# Mutating a nanobody against a *Mesorhizobium* tetratricopeptide repeat protein

The target, a tetratricopeptide repeat protein from an unclassified *Mesorhizobium*, possibly a single domain: MVGTNQWMLNRLNEAIASFTRALDKCPEDTVSRSNRADIYLRLGMFPEAQREINFVVKADPQATTGPGKSVRALADQLKNSSPNLR

The starting nanobody, numbered sequentially like the target: QVQLVESGGGLVQAGGSLRLSCAASGATFSDFVMTWFRQAPGKEREFVAAVSRFGGIATYLPSVKGRFTISRDNAKNTVYLQMSSLKPEDTAVYYCGGLDVGRGYSSPLRLYWGQGTQVTVSS

Co-folded model of the target and the binder:
């Protein structure tokens, strides 16, 4: 259990580093931002994820791109709650 | 079936403290990133705090950092929000959330919510 958690954390951190290098080269790369937002959520880093989501929403206000749709699905889960989900 | 039940809300004077609890059932609790959101009347639901599966990472809304502490007890399937130095602006329904991150880091995210508990901070 603990060993599996550490392995998972290492993989998630490696993924963030990869997207960060892509964003260093192209800061407006909404694919990398949307993927990094997903990883931030899995790490419990919600403020960081929200910043990525906000960037992509601003870049694609009509949700015409894959990343635009993807971040809105994430945002919907964060805001559209059903307290009695089954 | 996953259920999240919040408790500990109530009326408190500004400067006071409350501890919210959220009991989880119907799932492997250690598979979840646990979170608290809140919603004030007429406003959108906003993130308050989150804690990673085993407590190693805790994150906070900047306006509550230093005043609120999220923690979890995986043996009791419970997440807590210790709120101190409460302000009238903290008045909201507080929702417990659980993000099922499962075993595969590439698996789709699924977020579950409780019914909420009211916190009212009077001036």
């Amino acid at each position: 259990m603990v060993g599996t958690n550490q392995w998972m954390l290492n993989r998630l951190n490696e993924a963030i580093a990869s997207f960060t290098r892509a964003l260093d080269k192209c800061p407006e790369d909404t694919v990398s931002r949307s993927n990094r937002a997903d990883i931030y959520l899995r790490l419990g880093m919600f403020p960081e994820a929200q910043r990525e989501i906000n960037f992509v929403v601003k870049a694609d206000p009509q949700a015409t791109t894959g990343p635009g749709k993807s971040v809105r699905a994430l945002a919907d889960q964060l805001k559209n709650s059903s307290p009695n989900l089954r | 079936q996953v259920q999240l039940v919040e408790s500990g809300g109530g009326l408190v004077q500004a400067g006071g403290s409350l501890r919210l609890s959220c009991a989880a059932s119907g799932a492997t609790f250690s598979d979840f990133v646990m979170t608290w959101f809140r919603q004030a009347p007429g406003k959108e639901r906003e993130f308050v705090a989150a804690v990673s599966r085993f407590g190693g990472i805790a994150t906070y809304l900047p306006s509550v950092k230093g005043r609120f502490t999220i923690s979890r007890d995986n043996a009791k399937n419970t997440v807590y929000l210790q709120m101190s130095s409460l302000k009238p602006e903290d008045t909201a329904v507080y929702y417990c959330g659980g993000l099922d991150v499962g075993r595969g880091y590439s698996s789709p995210l699924r977020l579950y919510w409780g019914q909420g508990t009211q916190v009212t901070v009077s001036s």

All structures and effects described here are computed predictions, and none has been verified by measurement.

## 1. G104L + S107T + P108V

With G104L + S107T + P108V in CDR3, predicted affinity falls sharply. Originally, the binder's S107 backbone hydrogen-bonds to target R42, which G104 and P108 also graze. The variant has no reliable pose. Bulkier or branched side chains may distort the loop, but no single mutation can be blamed, and the starting design is retained.

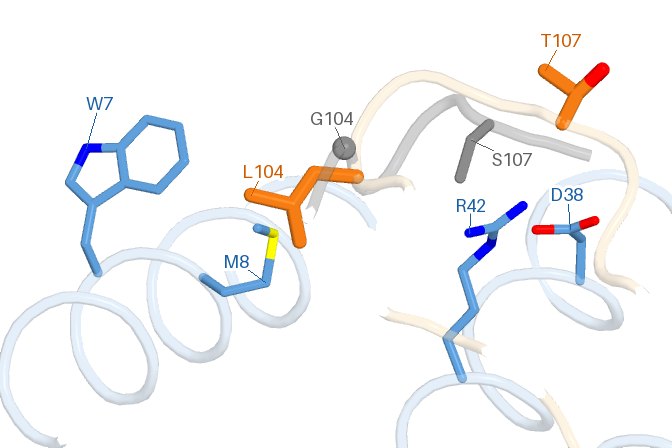
G104L + S107T overlaid on the earlier pose near W7, M8, D38 and R42, with old side chains gray, new ones orange and target residues blue. Each close-up shows one of several predicted models, with close polar atoms joined by dashes; only those that persist from model to model count as bonds in the text.

## 2. F54N + G104P

F54N + G104P is predicted to diminish binding greatly. F54, in CDR2, rests against target N5, while G104 only brushes M8 and R42. Asparagine gives up the aromatic surface and proline restricts the backbone. Either could matter, as the model cannot place the variant with confidence, and neither is kept.

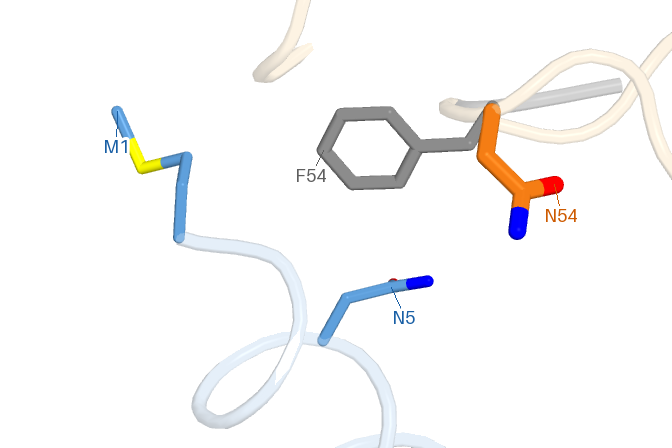
F54N overlaid on the earlier pose beside target M1 and N5.

## 3. S30E + V33G + Y105L

The modelled interface deteriorates severely with S30E + V33G + Y105L. In CDR1, S30 has no stable contact, but V33 lies against target F46. In CDR3, Y105 meets target R11 and L12 and hydrogen-bonds through its backbone to R42. Shrinking both V33 and Y105 plausibly removes useful packing, although no dependable pose shows this. The starting design stands.

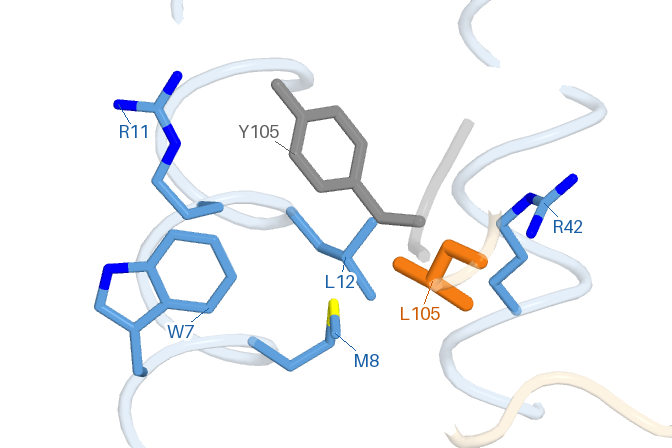
Y105L overlaid on the earlier pose among target W7, M8, R11, L12 and R42.

## 4. G102S + G104P + L111I

With G102S + G104P + L111I, all in CDR3, predicted affinity rises. Isoleucine preserves leucine's backbone hydrogen bond to target Q77 and its packing against helical Q77 and L78. S102, like the glycine, makes no lasting contact, and P104 just grazes R42, but the binder's R103 gains a backbone hydrogen bond to R42.

Replacing flexible glycines may steady the loop, though the contributions cannot be separated. Proline is evidently tolerated here, casting suspicion on F54N in variant 2. This becomes the best design so far.

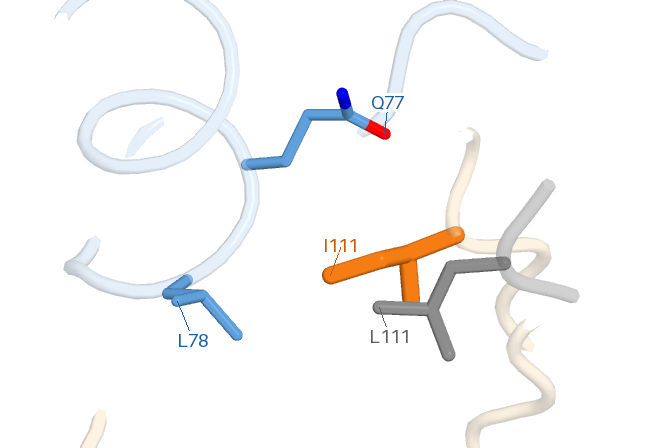
L111I beside target Q77 and L78.

## 5. V33I

V33I alone is predicted to diminish binding drastically. In the best design so far, V33 lightly touches target L41, R42, G44 and F46. Isoleucine adds only a methylene group, yet no credible pose remains, suggesting little spare room beside the G44 loop. Valine stays.

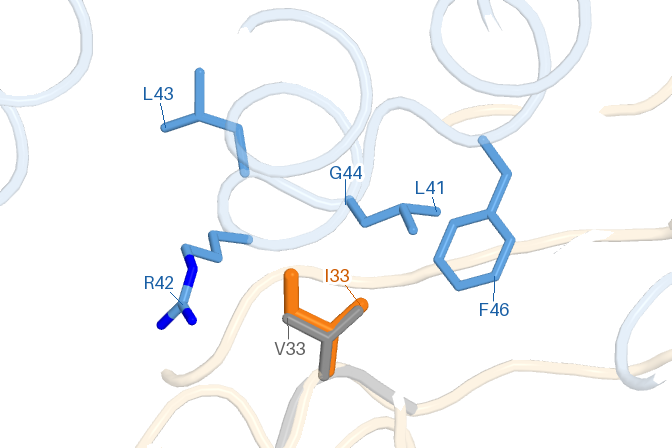
V33I overlaid on the earlier pose near target L41, R42, L43, G44 and F46.

## 6. R53T + D100R

The modelled interface improves with R53T + D100R. In CDR2, position 53 goes from no stable contact to brushing target N5. In CDR3, position 100 has no lasting contact before or after. Elsewhere, the binder's A50 gains packing against target G44, and Y105 loses its backbone bond to R42. These contacts do not clearly explain the gain. Both mutations are carried forward.

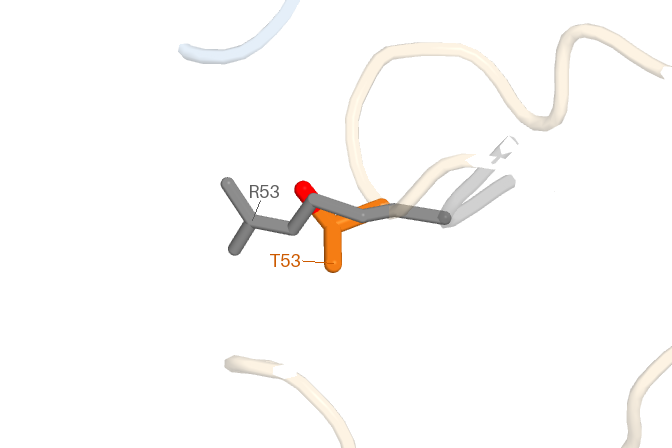
R53T, with no target residue near enough to be drawn.

## 7. A50P + L99V + P104A

Predicted affinity falls with A50P + L99V + P104A. In CDR2, A50 sits against target G44 and F46, whereas proline merely skims G44. In CDR3, valine trades L99's contact with L41 for R42 and F46, and position 104 has no stable contact either way.

The binder shifts, gaining CDR1 contacts with target N5 and L43. It loses the hydrogen bonds from T59 to target G44 and from I111 to Q77, along with framework F37's packing on L78. The new contacts apparently fail to compensate, and the variant is dropped.

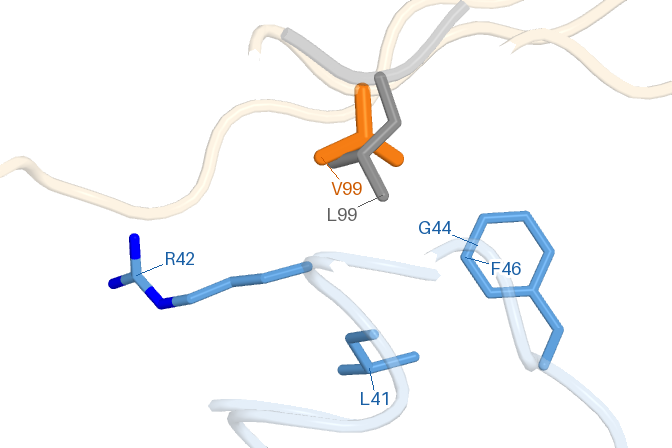
L99V near target L41, R42, G44 and F46, with the old binder overlaid on the new pose.

## 8. F54H + Y105I + R110E

F54H + Y105I + R110E is predicted to diminish binding severely. By now the binder's F54 lies against target M8, L9 and L12, Y105 meets I39, and R110 skims Q77 and R86. Polar histidine probably suits that hydrophobic helix face less well than phenylalanine. However, the lost tyrosine ring or reversed charge could also contribute, and the variant's pose is unresolved. None is adopted.

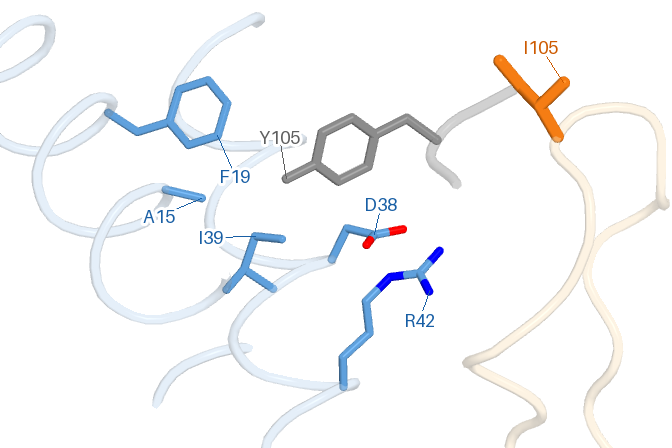
Y105I overlaid on the earlier pose near target A15, F19, D38, I39 and R42.

## 9. Y105E + L109E + I111L

With Y105E + L109E + I111L in CDR3, the modelled interface deteriorates sharply, leaving no trustworthy pose. Beforehand, Y105 contacts target I39, and L109 nestles against D38, L41 and L74. Glutamates would put charge against hydrophobic residues and near acidic D38. I111L is a less likely cause, since leucine makes the same contacts with Q77 and L78 in the starting design. The variant is discarded.

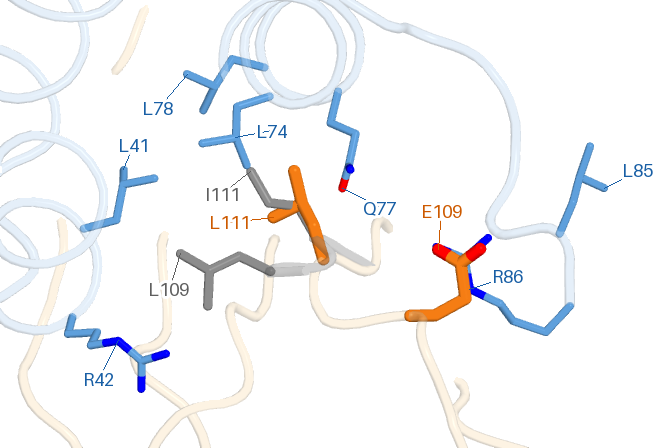
L109E + I111L overlaid on the earlier pose near target L41, R42, L74, Q77, L78, L85 and R86.

## 10. T59K + S102R

Predicted affinity falls steeply with T59K + S102R. T59, in CDR2, hydrogen-bonds to the backbone of target G44, and S102 grazes R42. Lysine may be too long to keep that bond, and arginine may be repelled by R42. With no reliable pose, both explanations are tentative, and both original residues remain.

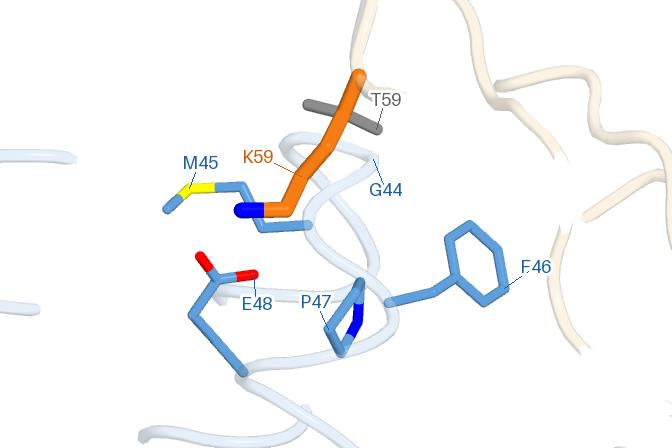
T59K overlaid on the earlier pose beside target G44, M45, F46, P47 and E48.

## 11. T35A + R103T + I111V

T35A + R103T + I111V is predicted to diminish binding substantially. T35, in CDR1, rests on target F46, R103 brushes R42, and I111 covers Q77 and L78. Every replacement is smaller, so thinner packing around F46 and L78 is a possible cause. The model finds no convincing placement, and the variant is set aside.

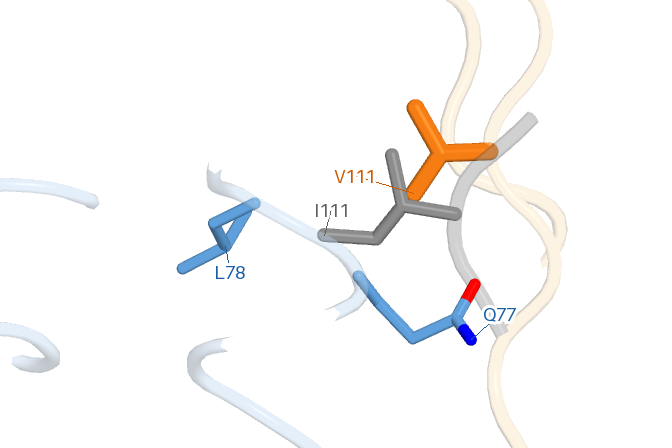
I111V beside target Q77 and L78.

## 12. L99Y + I111R + Y112W

The modelled interface deteriorates badly with L99Y + I111R + Y112W in CDR3. L99 and I111 cover hydrophobic target L41 and L78 respectively, while Y112 hardly reaches N84. Larger side chains may crowd the site, and arginine would bring charge against L78. No pose is secure enough to confirm this, and nothing is kept.

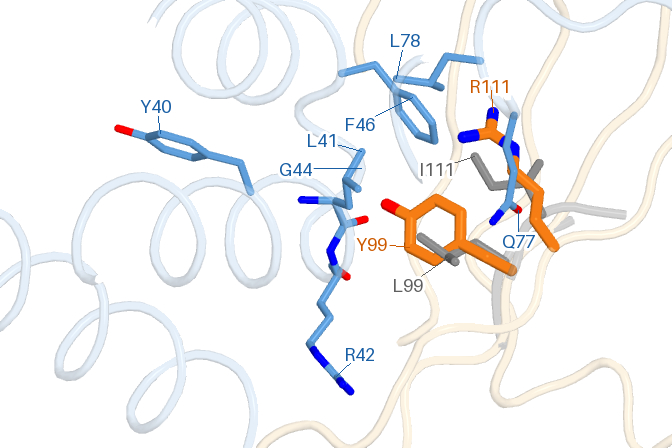
I111R + L99Y overlaid on the earlier pose near target Y40, L41, R42, G44, F46, Q77 and L78.

## 13. S52N

S52N leaves predicted affinity essentially unchanged. Serine and asparagine both just touch target L43, so this CDR2 position seems peripheral enough to accept either small polar residue. Serine is retained.

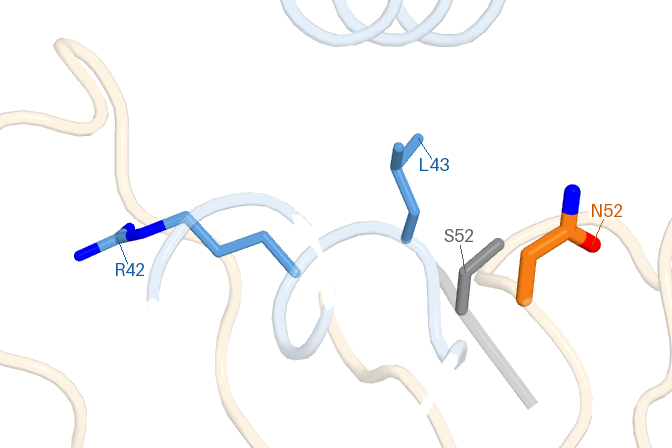
S52N beside target R42 and L43.

## 14. R103L

R103L is predicted to boost binding. Arginine at this CDR3 position only grazes target R42. Leucine settles against helical W7, M8, R11 and L12, and its backbone hydrogen-bonds to R42. Packing against target G44 also passes from the binder's A50 to V33.

A neutral aliphatic side chain probably suits this largely hydrophobic patch better than a positive one flanked by R11 and R42. The variant becomes the best design so far.

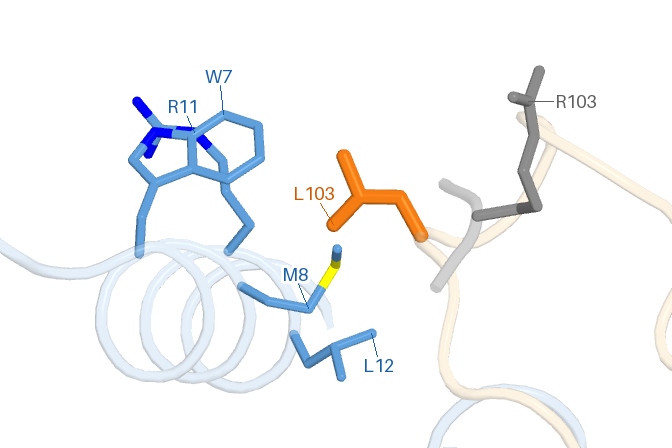
R103L against target W7, M8, R11 and L12, with the old binder overlaid on the new pose.

## 15. Y105T

With Y105T, predicted affinity falls sharply. Neither the tyrosine, at this stage, nor the threonine holds a stable target contact, so direct contacts do not explain the result. The binder shifts, however, with V33 losing its packing on target G44 and I111 on L78. Tyrosine may support the shape of CDR3, and it is kept.

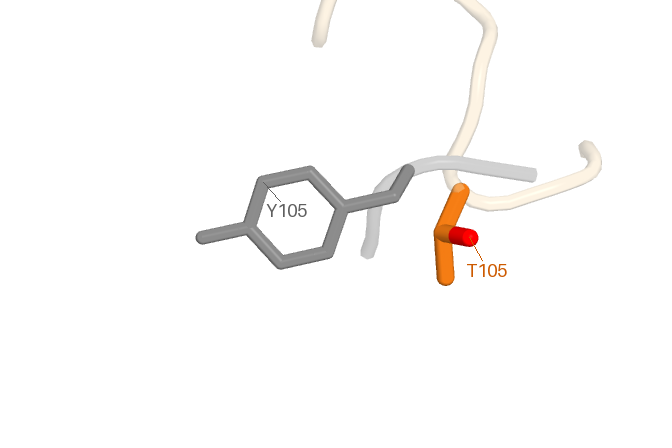
Y105T, with the old binder overlaid on the new pose and no target residue near enough to be drawn.

## 16. S102G + L103R + I111M

The modelled interface deteriorates with S102G + L103R + I111M. S102 now hydrogen-bonds to target R42 through both backbone and side chain, and glycine keeps only the backbone bond. Arginine gives up L103's packing on the W7–L12 patch and its bond to R42. Methionine holds Q77 but loses L78.

Although A50 regains target G44, the losses apparently dominate. Variant 14 implicates L103R, but the other mutations may contribute. None is carried forward.

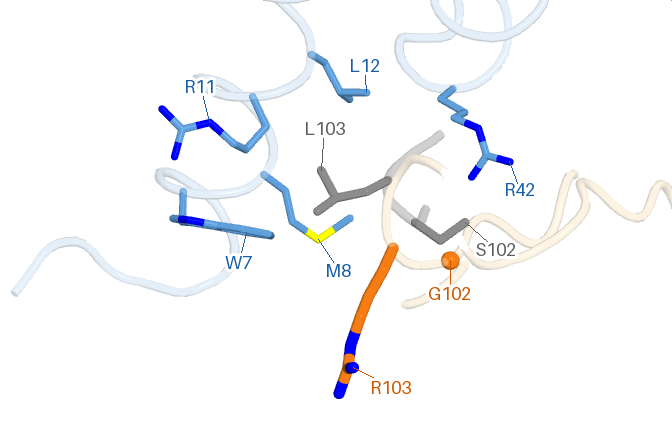
L103R + S102G near target W7, M8, R11, L12 and R42.

## 17. T35S

T35S is predicted to diminish binding. Both side chains rest on target F46, so the contact itself survives. Threonine's extra methyl group presumably fits the ring more snugly, and threonine stays.

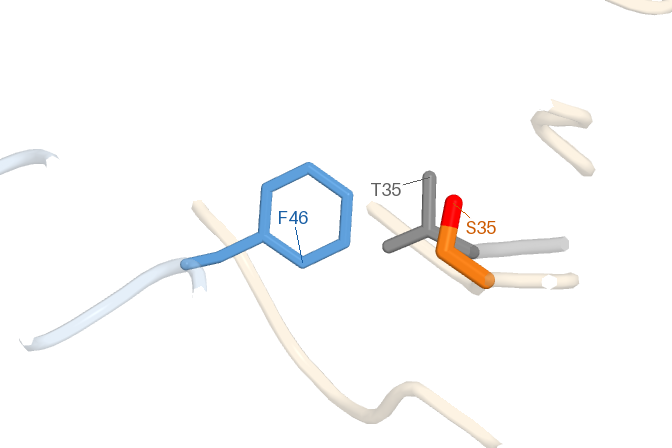
T35S beside target F46.

## What the predictions favor

The best design overall is variant 14, which carries R53T + D100R + G102S + R103L + G104P + L111I. Its predicted affinity is far above that of the starting design, although the modelled interface is only moderately certain.

Final sequence: QVQLVESGGGLVQAGGSLRLSCAASGATFSDFVMTWFRQAPGKEREFVAAVSTFGGIATYLPSVKGRFTISRDNAKNTVYLQMSSLKPEDTAVYYCGGLRVSLPYSSPLRIYWGQGTQVTVSS

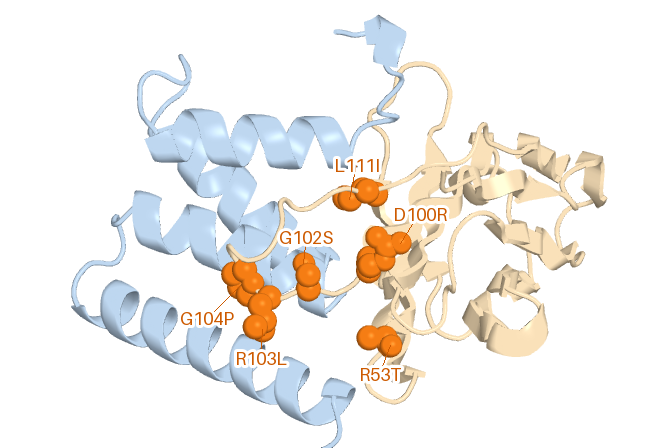
The final complex, with the target pale blue, the binder pale orange and side chains that differ from the start as orange spheres.

The predictions favor closely fitting, largely hydrophobic cover of the target's helices. Target F46 is surrounded by the binder's T35, F37, F47, A50 and L99, with threonine preferred to serine at 35. The target's W7–L12 patch favors leucine over arginine at 103, while aromatic F54 covers nearby N5, L9 and L43. Target L41, L74 and L78 are met by aliphatic L99, L109 and I111, with framework F37 and W113 also on L78.

Hydrogen bonds complete the interface. Target R42 engages the backbone of binder residues 102, 103 and 107 and the small polar side chain of S102. Target Q77 bonds to L109, I111 and W113.

Single mutations argue against enlarging V33 to isoleucine, trimming T35 to serine or replacing Y105 with threonine, even though that tyrosine lacks a stable contact. Combined mutations suggest, less firmly, avoiding charge at 109 and 111, polar replacements for F54, bulk at 99 and long basic side chains at 59 and 102.